Side-chain swaps in a nanobody modelled against a ribbon-helix-helix domain-containing protein from Alphaproteobacteria

Target sequence: MGTSLKSHNVVVNGHRTSMRLEPEMWEALRDISLRENLSINQLCSLVNKVRDRSSLTSAVRVFALAYFRSVAANLDEPAPGHHSMTTPQPLDAALGLTRQQIVAERPQRPV

Starting nanobody: QVQLQESGGGLVQPGGSLRLSCAASGTQSFSGSAGWYRQAPGKERELVASIYASDVTLYAESVEGRFTISRDNVKNTLYLQMNSLKPEDTAMYYCRDMYRNSWGQGTQVTVSS

Computed backbone of the complex, before any changes:
């Protein structure tokens, strides 16, 4: 019940804070950390810098979701002409969507 | 094709300052993610500072508060202002266009008394 979330301290822009996230969310952050060669502290610092009205934990969840949706969209989207050569990096796409704080428009699903 | 050329390295005393520049030729480079990396002999290349398409910046903990990344999209140039330099900042410094995954050839920074 109250033990499904895991609490970890993170250092965000030089300030220690605590986050409670699902174990699966911590694993997602670890996966992003490995892919981007950035620490979890660095990822959370980027998310904190781009968030506006949402809490850090809410923004981190949106960031992680947007990151992997960008990865999936890059794999599924056909590339007419030169669009494949200019495909946005997942980190930039995720930071952009997190900055908006509004859930991105309807997800683009492969058909 | 993007060609990246670093400049501004050199020998400086501890506590000194340097400004690195990275010029991109013939393209509209640096509108996306870009960064500065460094590599000391026998060590892995590490991120020093990065700037992303959203204009958010990130710094290695060891340089936070001393280094500043910036860019000038008119001159197509990426900068690293390095203040309060320490001997442990000695390394070859490389710029990277992360959007195209291109690297410069590097500029040496040596901090020694």
């Amino acid at each position: 019940m109250g033990t499904s979330l895991k609490s970890h301290n993170v250092v965000v822009n030089g300030h220690r804070t605590s986050m409670r996230l699902e174990p699966e969310m911590w694993e997602a952050l670890r996966d992003i950390s490995l892919r981007e060669n950035l620490s979890i502290n660095q990822l959370c610092s980027l998310v904190n810098k781009v968030r506006d009205r949402s809490s850090l934990t809410s923004a981190v969840r949106v960031f992680a979701l947007a990151y992997f949706r960008s990865v999936a969209a890059n794999l599924d989207e056909p590339a007419p002409g030169h669009h494949s050569m200019t495909t946005p990096q997942p980190l930039d796409a995720a930071l952009g969507l997190t900055r908006q704080q509004i859930v991105a428009e309807r997800p683009q699903r492969p058909v | 094709q993007v060609q990246l050329q670093e400049s501004g390295g050199g020998l400086v005393q501890p506590g000194g300052s340097l400004r690195l520049s990275c010029a991109a030729s013939g393209t509209q480079s640096f509108s996306g993610s870009a960064g500065w990396y460094r590599q000391a002999p026998g060590k892995e290349r590490e991120l020093v500072a990065s700037i992303y398409a959203s204009d958010v910046t990130l710094y290695a903990e060891s340089v936070e508060g001393r280094f500043t990344i910036s860019r000038d999209n008119v001159k197509n140039t990426l900068y690293l202002q390095m203040n309060s330099l320490k001997p442990e900042d000695t390394a070859m410094y490389y710029c990277r266009d992360m959007y195209r995954n291109s690297w410069g050839q590097g500029t040496q920074v040596t901090v020694s008394s």

The site comprised two helical stretches of the target, Glu36 to Val50 and Leu91 to Arg99, together with loop residues around Thr86. The nanobody's CDR2 covered a leucine-rich surface, CDR1 met target Asp92, and CDR3 reached the loop. Structures and outcomes alike came from computation, with no experimental measurement. Residues are numbered sequentially along each chain, without an antibody scheme. Every swap was in the nanobody, and each trial was built on and compared with the best design so far, called the reference.

Trial 1 made the swap L58W in CDR2, where leucine lay against target Leu38, Gln42 and Leu46. The variant ranked far worse. It could not be placed reliably on the target, perhaps because the indole was too bulky for the space leucine filled.

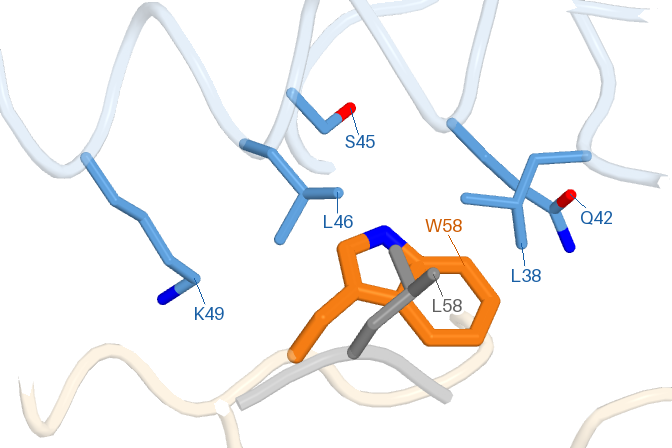
L58W beside target Leu38, Gln42 and Leu46, with the old side chain gray, the new one orange and target residues blue. Each close-up shows one of several predicted models, with close polar atoms joined by dashes; the text follows the consensus of the predictions, so the two can differ.

Trial 2 combined S33L, S54H and Y59V. Ser33 in CDR1 had hydrogen-bonded to target Asp92, while in CDR2 Ser54 made a backbone hydrogen bond to target Arg99 and Tyr59 grazed target Gln42. The modelled interaction became much weaker. No dependable complex emerged, and no single swap could be blamed.

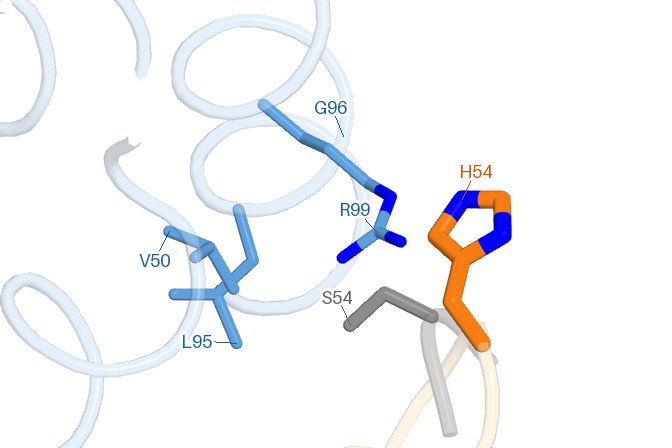
S54H near target Val50, Leu95, Gly96 and Arg99.

Trial 3 introduced S33Y, V56E and L58Q, replacing the serine bonded to target Asp92, the CDR2 valine against target Leu46, Lys49 and Val50, and the leucine beside target Leu38. Predicted binding was far weaker. The binding mode was uncertain, but two polar side chains plausibly suited this largely nonpolar patch poorly.

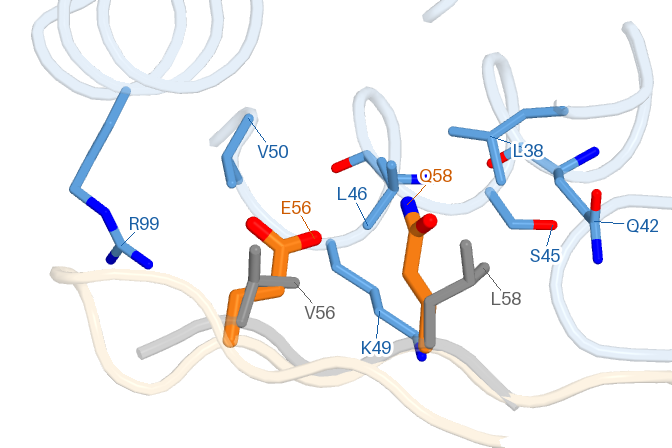
L58Q and V56E laid onto the earlier design's pose, near target Leu38, Leu46, Lys49 and Val50.

Trial 4 tested Y52T in CDR2, where the tyrosine rested on target Leu46, Leu91 and Leu95. This design ranked worse. Its placement was unreliable, and threonine may have been too short to cover the leucines.

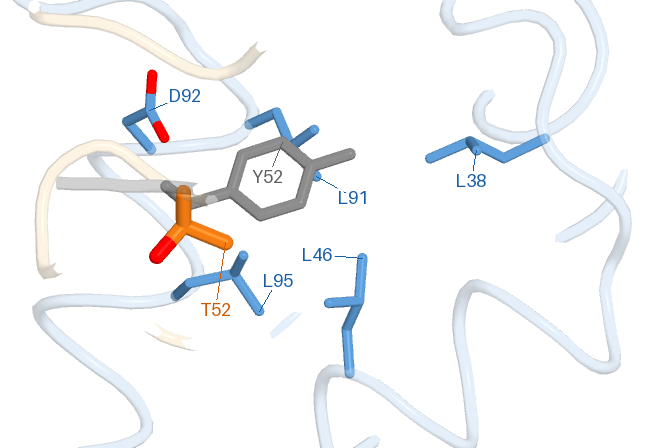
Y52T with target Leu46, Leu91 and Leu95.

In trial 5, Y52R replaced the same leucine-facing ring with arginine. The modelled interaction weakened sharply. No convincing arrangement was found, and a charge among hydrophobic side chains was a likely liability.

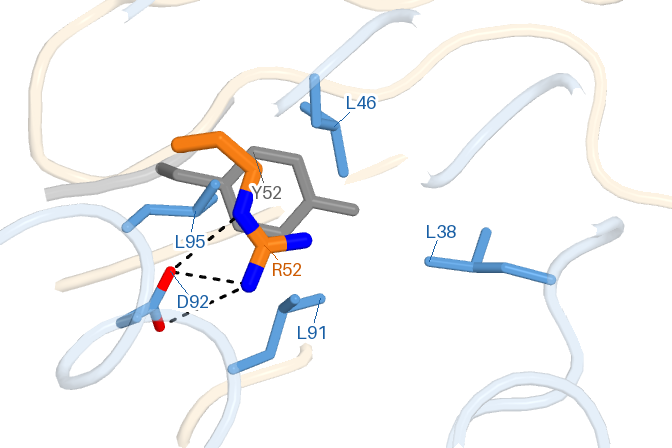
Y52R facing target Leu46, Leu91 and Leu95.

Trial 6, S33G, removed the hydroxyl from the serine bonded to target Asp92. The ranking was essentially unchanged, and the reference kept serine. Gly33 bonded to Asp92 through its backbone, suggesting that the side chain was dispensable.

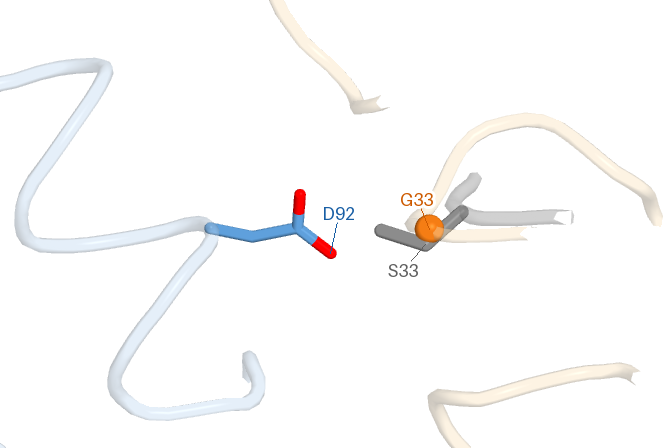
S33G next to target Asp92.

Trial 7 brought together S33P, A53L and L58E. Ser33 and the CDR2 residue Ala53 both engaged target Asp92, the alanine through a backbone hydrogen bond and close packing, while Leu58 contacted target Leu38, Gln42 and Leu46. The variant was predicted to bind much more weakly. Its position on the target was unresolved. Proline's lack of a backbone NH and glutamate's charge beside leucines were both possible causes.

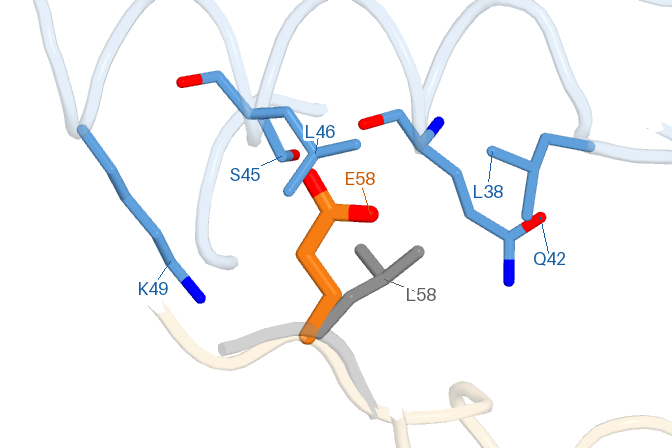
L58E laid onto the earlier design's pose, near target Leu38, Gln42 and Leu46.

Trial 8 made Y52F, taking only the hydroxyl from the ring on target Leu46, Leu91 and Leu95. It ranked far worse. No trustworthy complex was obtained, and because the tyrosine had shown no hydrogen bond to the target, the contacts did not explain the loss.

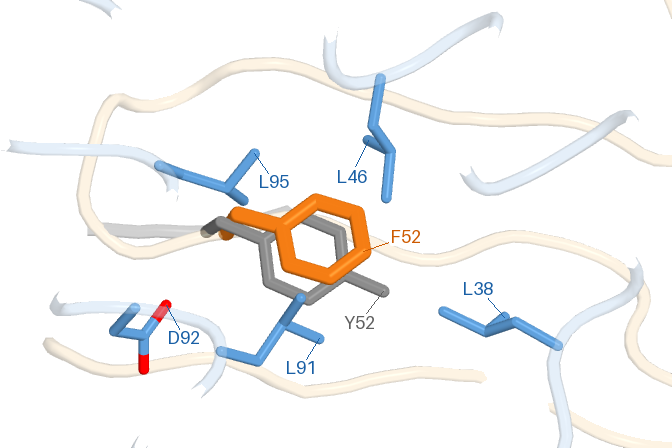
Y52F among target Leu46, Leu91 and Leu95.

Trial 9 tested S54L, at the serine with a backbone hydrogen bond to target Arg99. The variant was predicted to bind more tightly and became the reference. Leu54 gave up that bond but nestled against target Val50 and Arg99, probably burying more nonpolar surface, including the arginine's aliphatic stem. In CDR3, nanobody Tyr99 stopped leaning on target Thr86 and gained contact with Gln89 and a hydrogen bond to the Ser84 backbone.

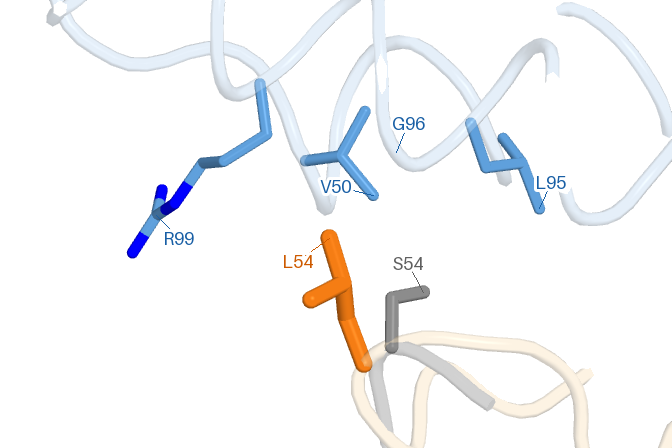
S54L near target Val50, Gly96 and Arg99.

Trial 10 made L58T, shortening the side chain that met target Leu38, Gln42 and Leu46. The modelled interaction was much weaker. The complex was poorly defined. As both a larger and a smaller residue had fared badly alone, this position seemed to need a close hydrophobic fit.

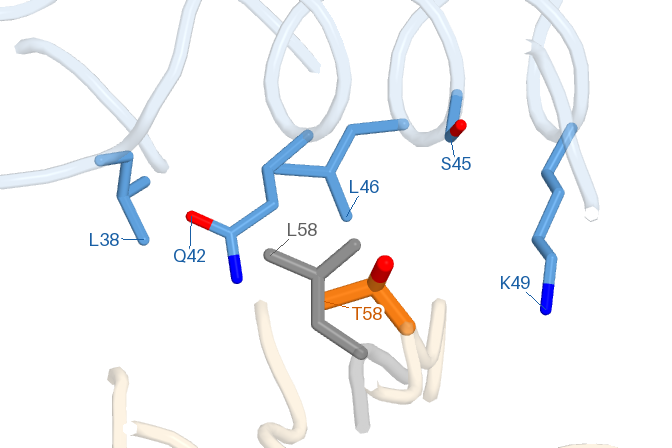
L58T beside target Leu38, Gln42 and Leu46.

Trial 11 combined Y52W, L54F and T57S in CDR2. Tyr52 had covered target Leu46, Leu91 and Leu95, Leu54 met target Val50 and Arg99, and Thr57 made a backbone hydrogen bond to target Lys49. The design ranked worse. Trp52 traded Leu95 for Leu38, Phe54 traded Val50 for Gly96, and Ser57 kept the bond. Nanobody Val56 lost target Leu46, suggesting that the larger rings had shifted the loop.

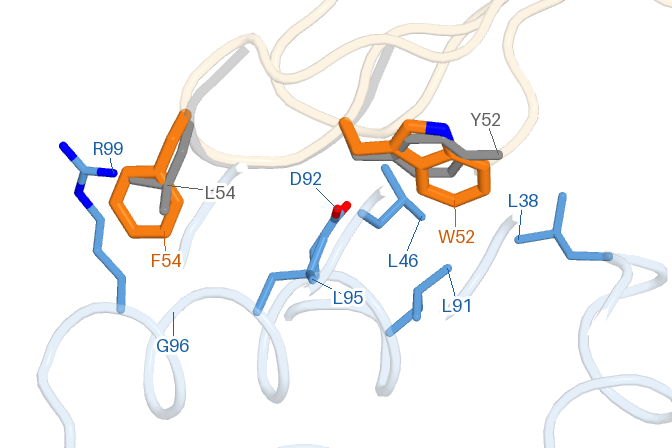
Y52W and L54F with target Leu38, Leu46, Leu91, Gly96 and Arg99.

Trial 12 introduced G32S, T57S and L58F. Gly32 in CDR1 had brushed target Asp92, Thr57 was bonded to target Lys49, and Leu58 sat against target Leu38, Gln42 and Leu46. Predicted binding fell steeply. No reliable placement resulted, consistent with earlier replacements of Leu58, although the swaps were not separated.

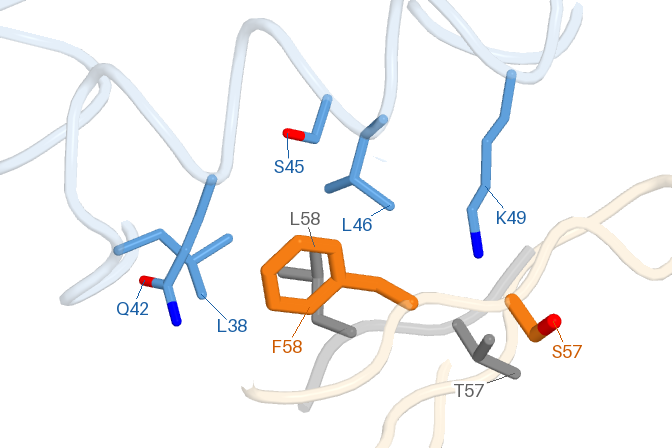
L58F and T57S near target Leu38, Gln42, Leu46 and Lys49.

In trial 13, Q28E, Y52L and T57S altered a CDR1 glutamine touching target Met85, the tyrosine on the target's leucines, and the threonine bonded to target Lys49. The variant ranked far worse. Its binding mode was undetermined. Losing the ring at position 52 may have contributed, but that swap was not isolated.

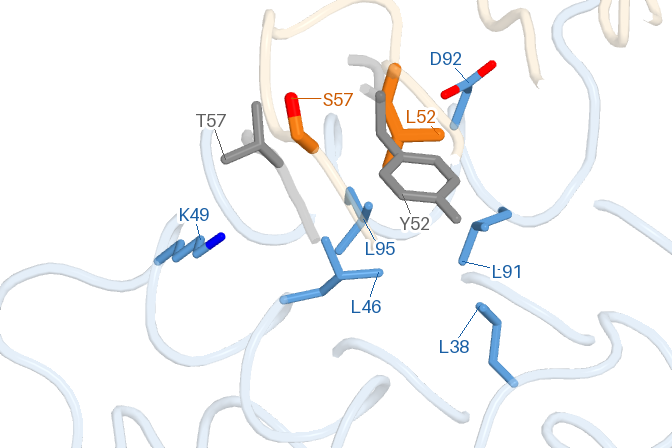
Y52L and T57S near target Leu46, Lys49, Leu91 and Leu95.

Trial 14 made A53Y, enlarging the alanine that touched and hydrogen-bonded to target Asp92. The modelled interaction weakened. Tyr53 kept those contacts and added target Gly96, but nanobody Leu54 lost target Val50. The ring apparently gained its contact at the expense of a more useful one next door.

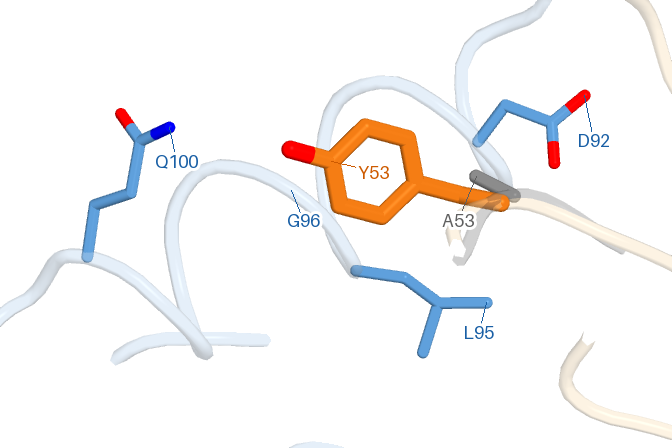
A53Y with target Asp92, Leu95 and Gly96.

Trial 15 changed CDR3 with M98K, Y99A and R100Y. Met98 and Arg100 had no persistent target contact, whereas Tyr99 bonded to the backbone of target Ser84 and Met85 and lay along Met85, Thr87 and Gln89. The variant ranked better and became the reference. Lys98 formed a salt bridge with target Glu36, Ala99 only skimmed target Gln89, and Tyr100 rested on target Met85. The charge pair and relocated ring may together have outweighed the lost contacts.

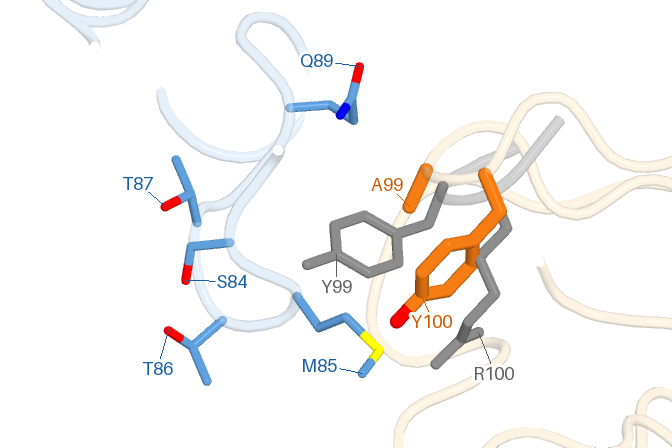
Y99A and R100Y along target Ser84, Met85, Thr86, Thr87 and Gln89.

Trial 16 combined G32E, Y52H and V56A. Gly32 had been at the fringe of target Asp92, Tyr52 on target Leu46, Leu91 and Leu95, and Val56 against target Leu46, Lys49 and Val50. Tighter binding was predicted, and all three swaps were kept. Glu32 contacted target Gln89 and Asp92, despite sharing the latter's charge, and nanobody Tyr100 gained target Thr86. His52 retained only Leu46, and Ala56 made just marginal contact. These mixed changes did not clearly explain the gain, and no swap could be credited alone.

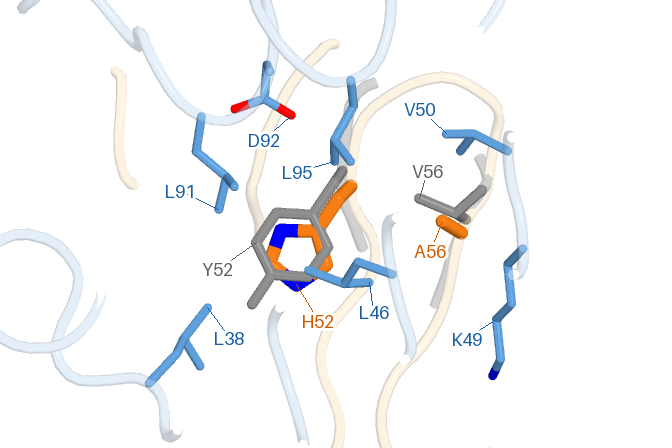
Y52H and V56A with target Leu46, Lys49, Val50, Leu91 and Leu95.

The best design overall came from trial 16 and carried G32E, Y52H, S54L, V56A, M98K, Y99A and R100Y. It ranked far better than the start, with a confidently predicted interface in which nanobody Ala99 lay against target Thr86 and Gln89 and shared a main-chain hydrogen bond with Thr87.

Final nanobody: QVQLQESGGGLVQPGGSLRLSCAASGTQSFSESAGWYRQAPGKERELVASIHALDATLYAESVEGRFTISRDNVKNTLYLQMNSLKPEDTAMYYCRDKAYNSWGQGTQVTVSS

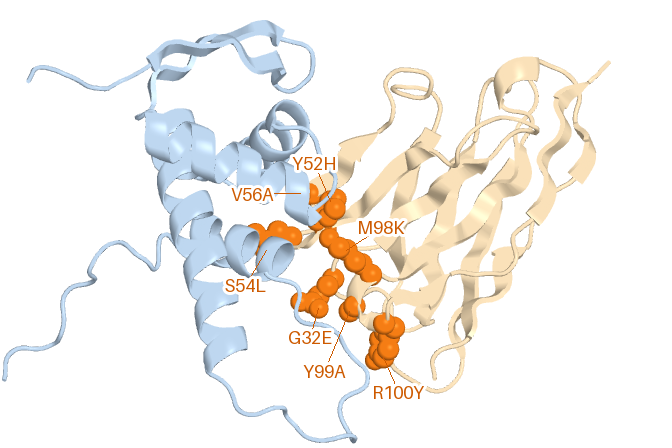
The whole final complex, with the target pale blue, the nanobody pale orange and side chains that differ from the start as orange spheres.

For this target, the predictions favored a closely fitted CDR2, with leucine at nanobody position 58 against target Leu38, Gln42 and Leu46, and leucine at 54 against target Val50 and Arg99. Position 52, over target Leu46, did best with a ring bearing a polar group: tyrosine or, alongside Glu32 and Ala56, histidine. Small residues at 33 and 53 suited the hydrogen bonds to target Asp92, while position 57 held target Lys49 through a backbone bond. In CDR3, the predictions favored Lys98, Ala99 and Tyr100 as a set, pairing a positive charge with target Glu36 and fitting against the loop around Thr86. They argued against replacing Leu58, against a bulky ring at 53, and against threonine, arginine or phenylalanine at 52.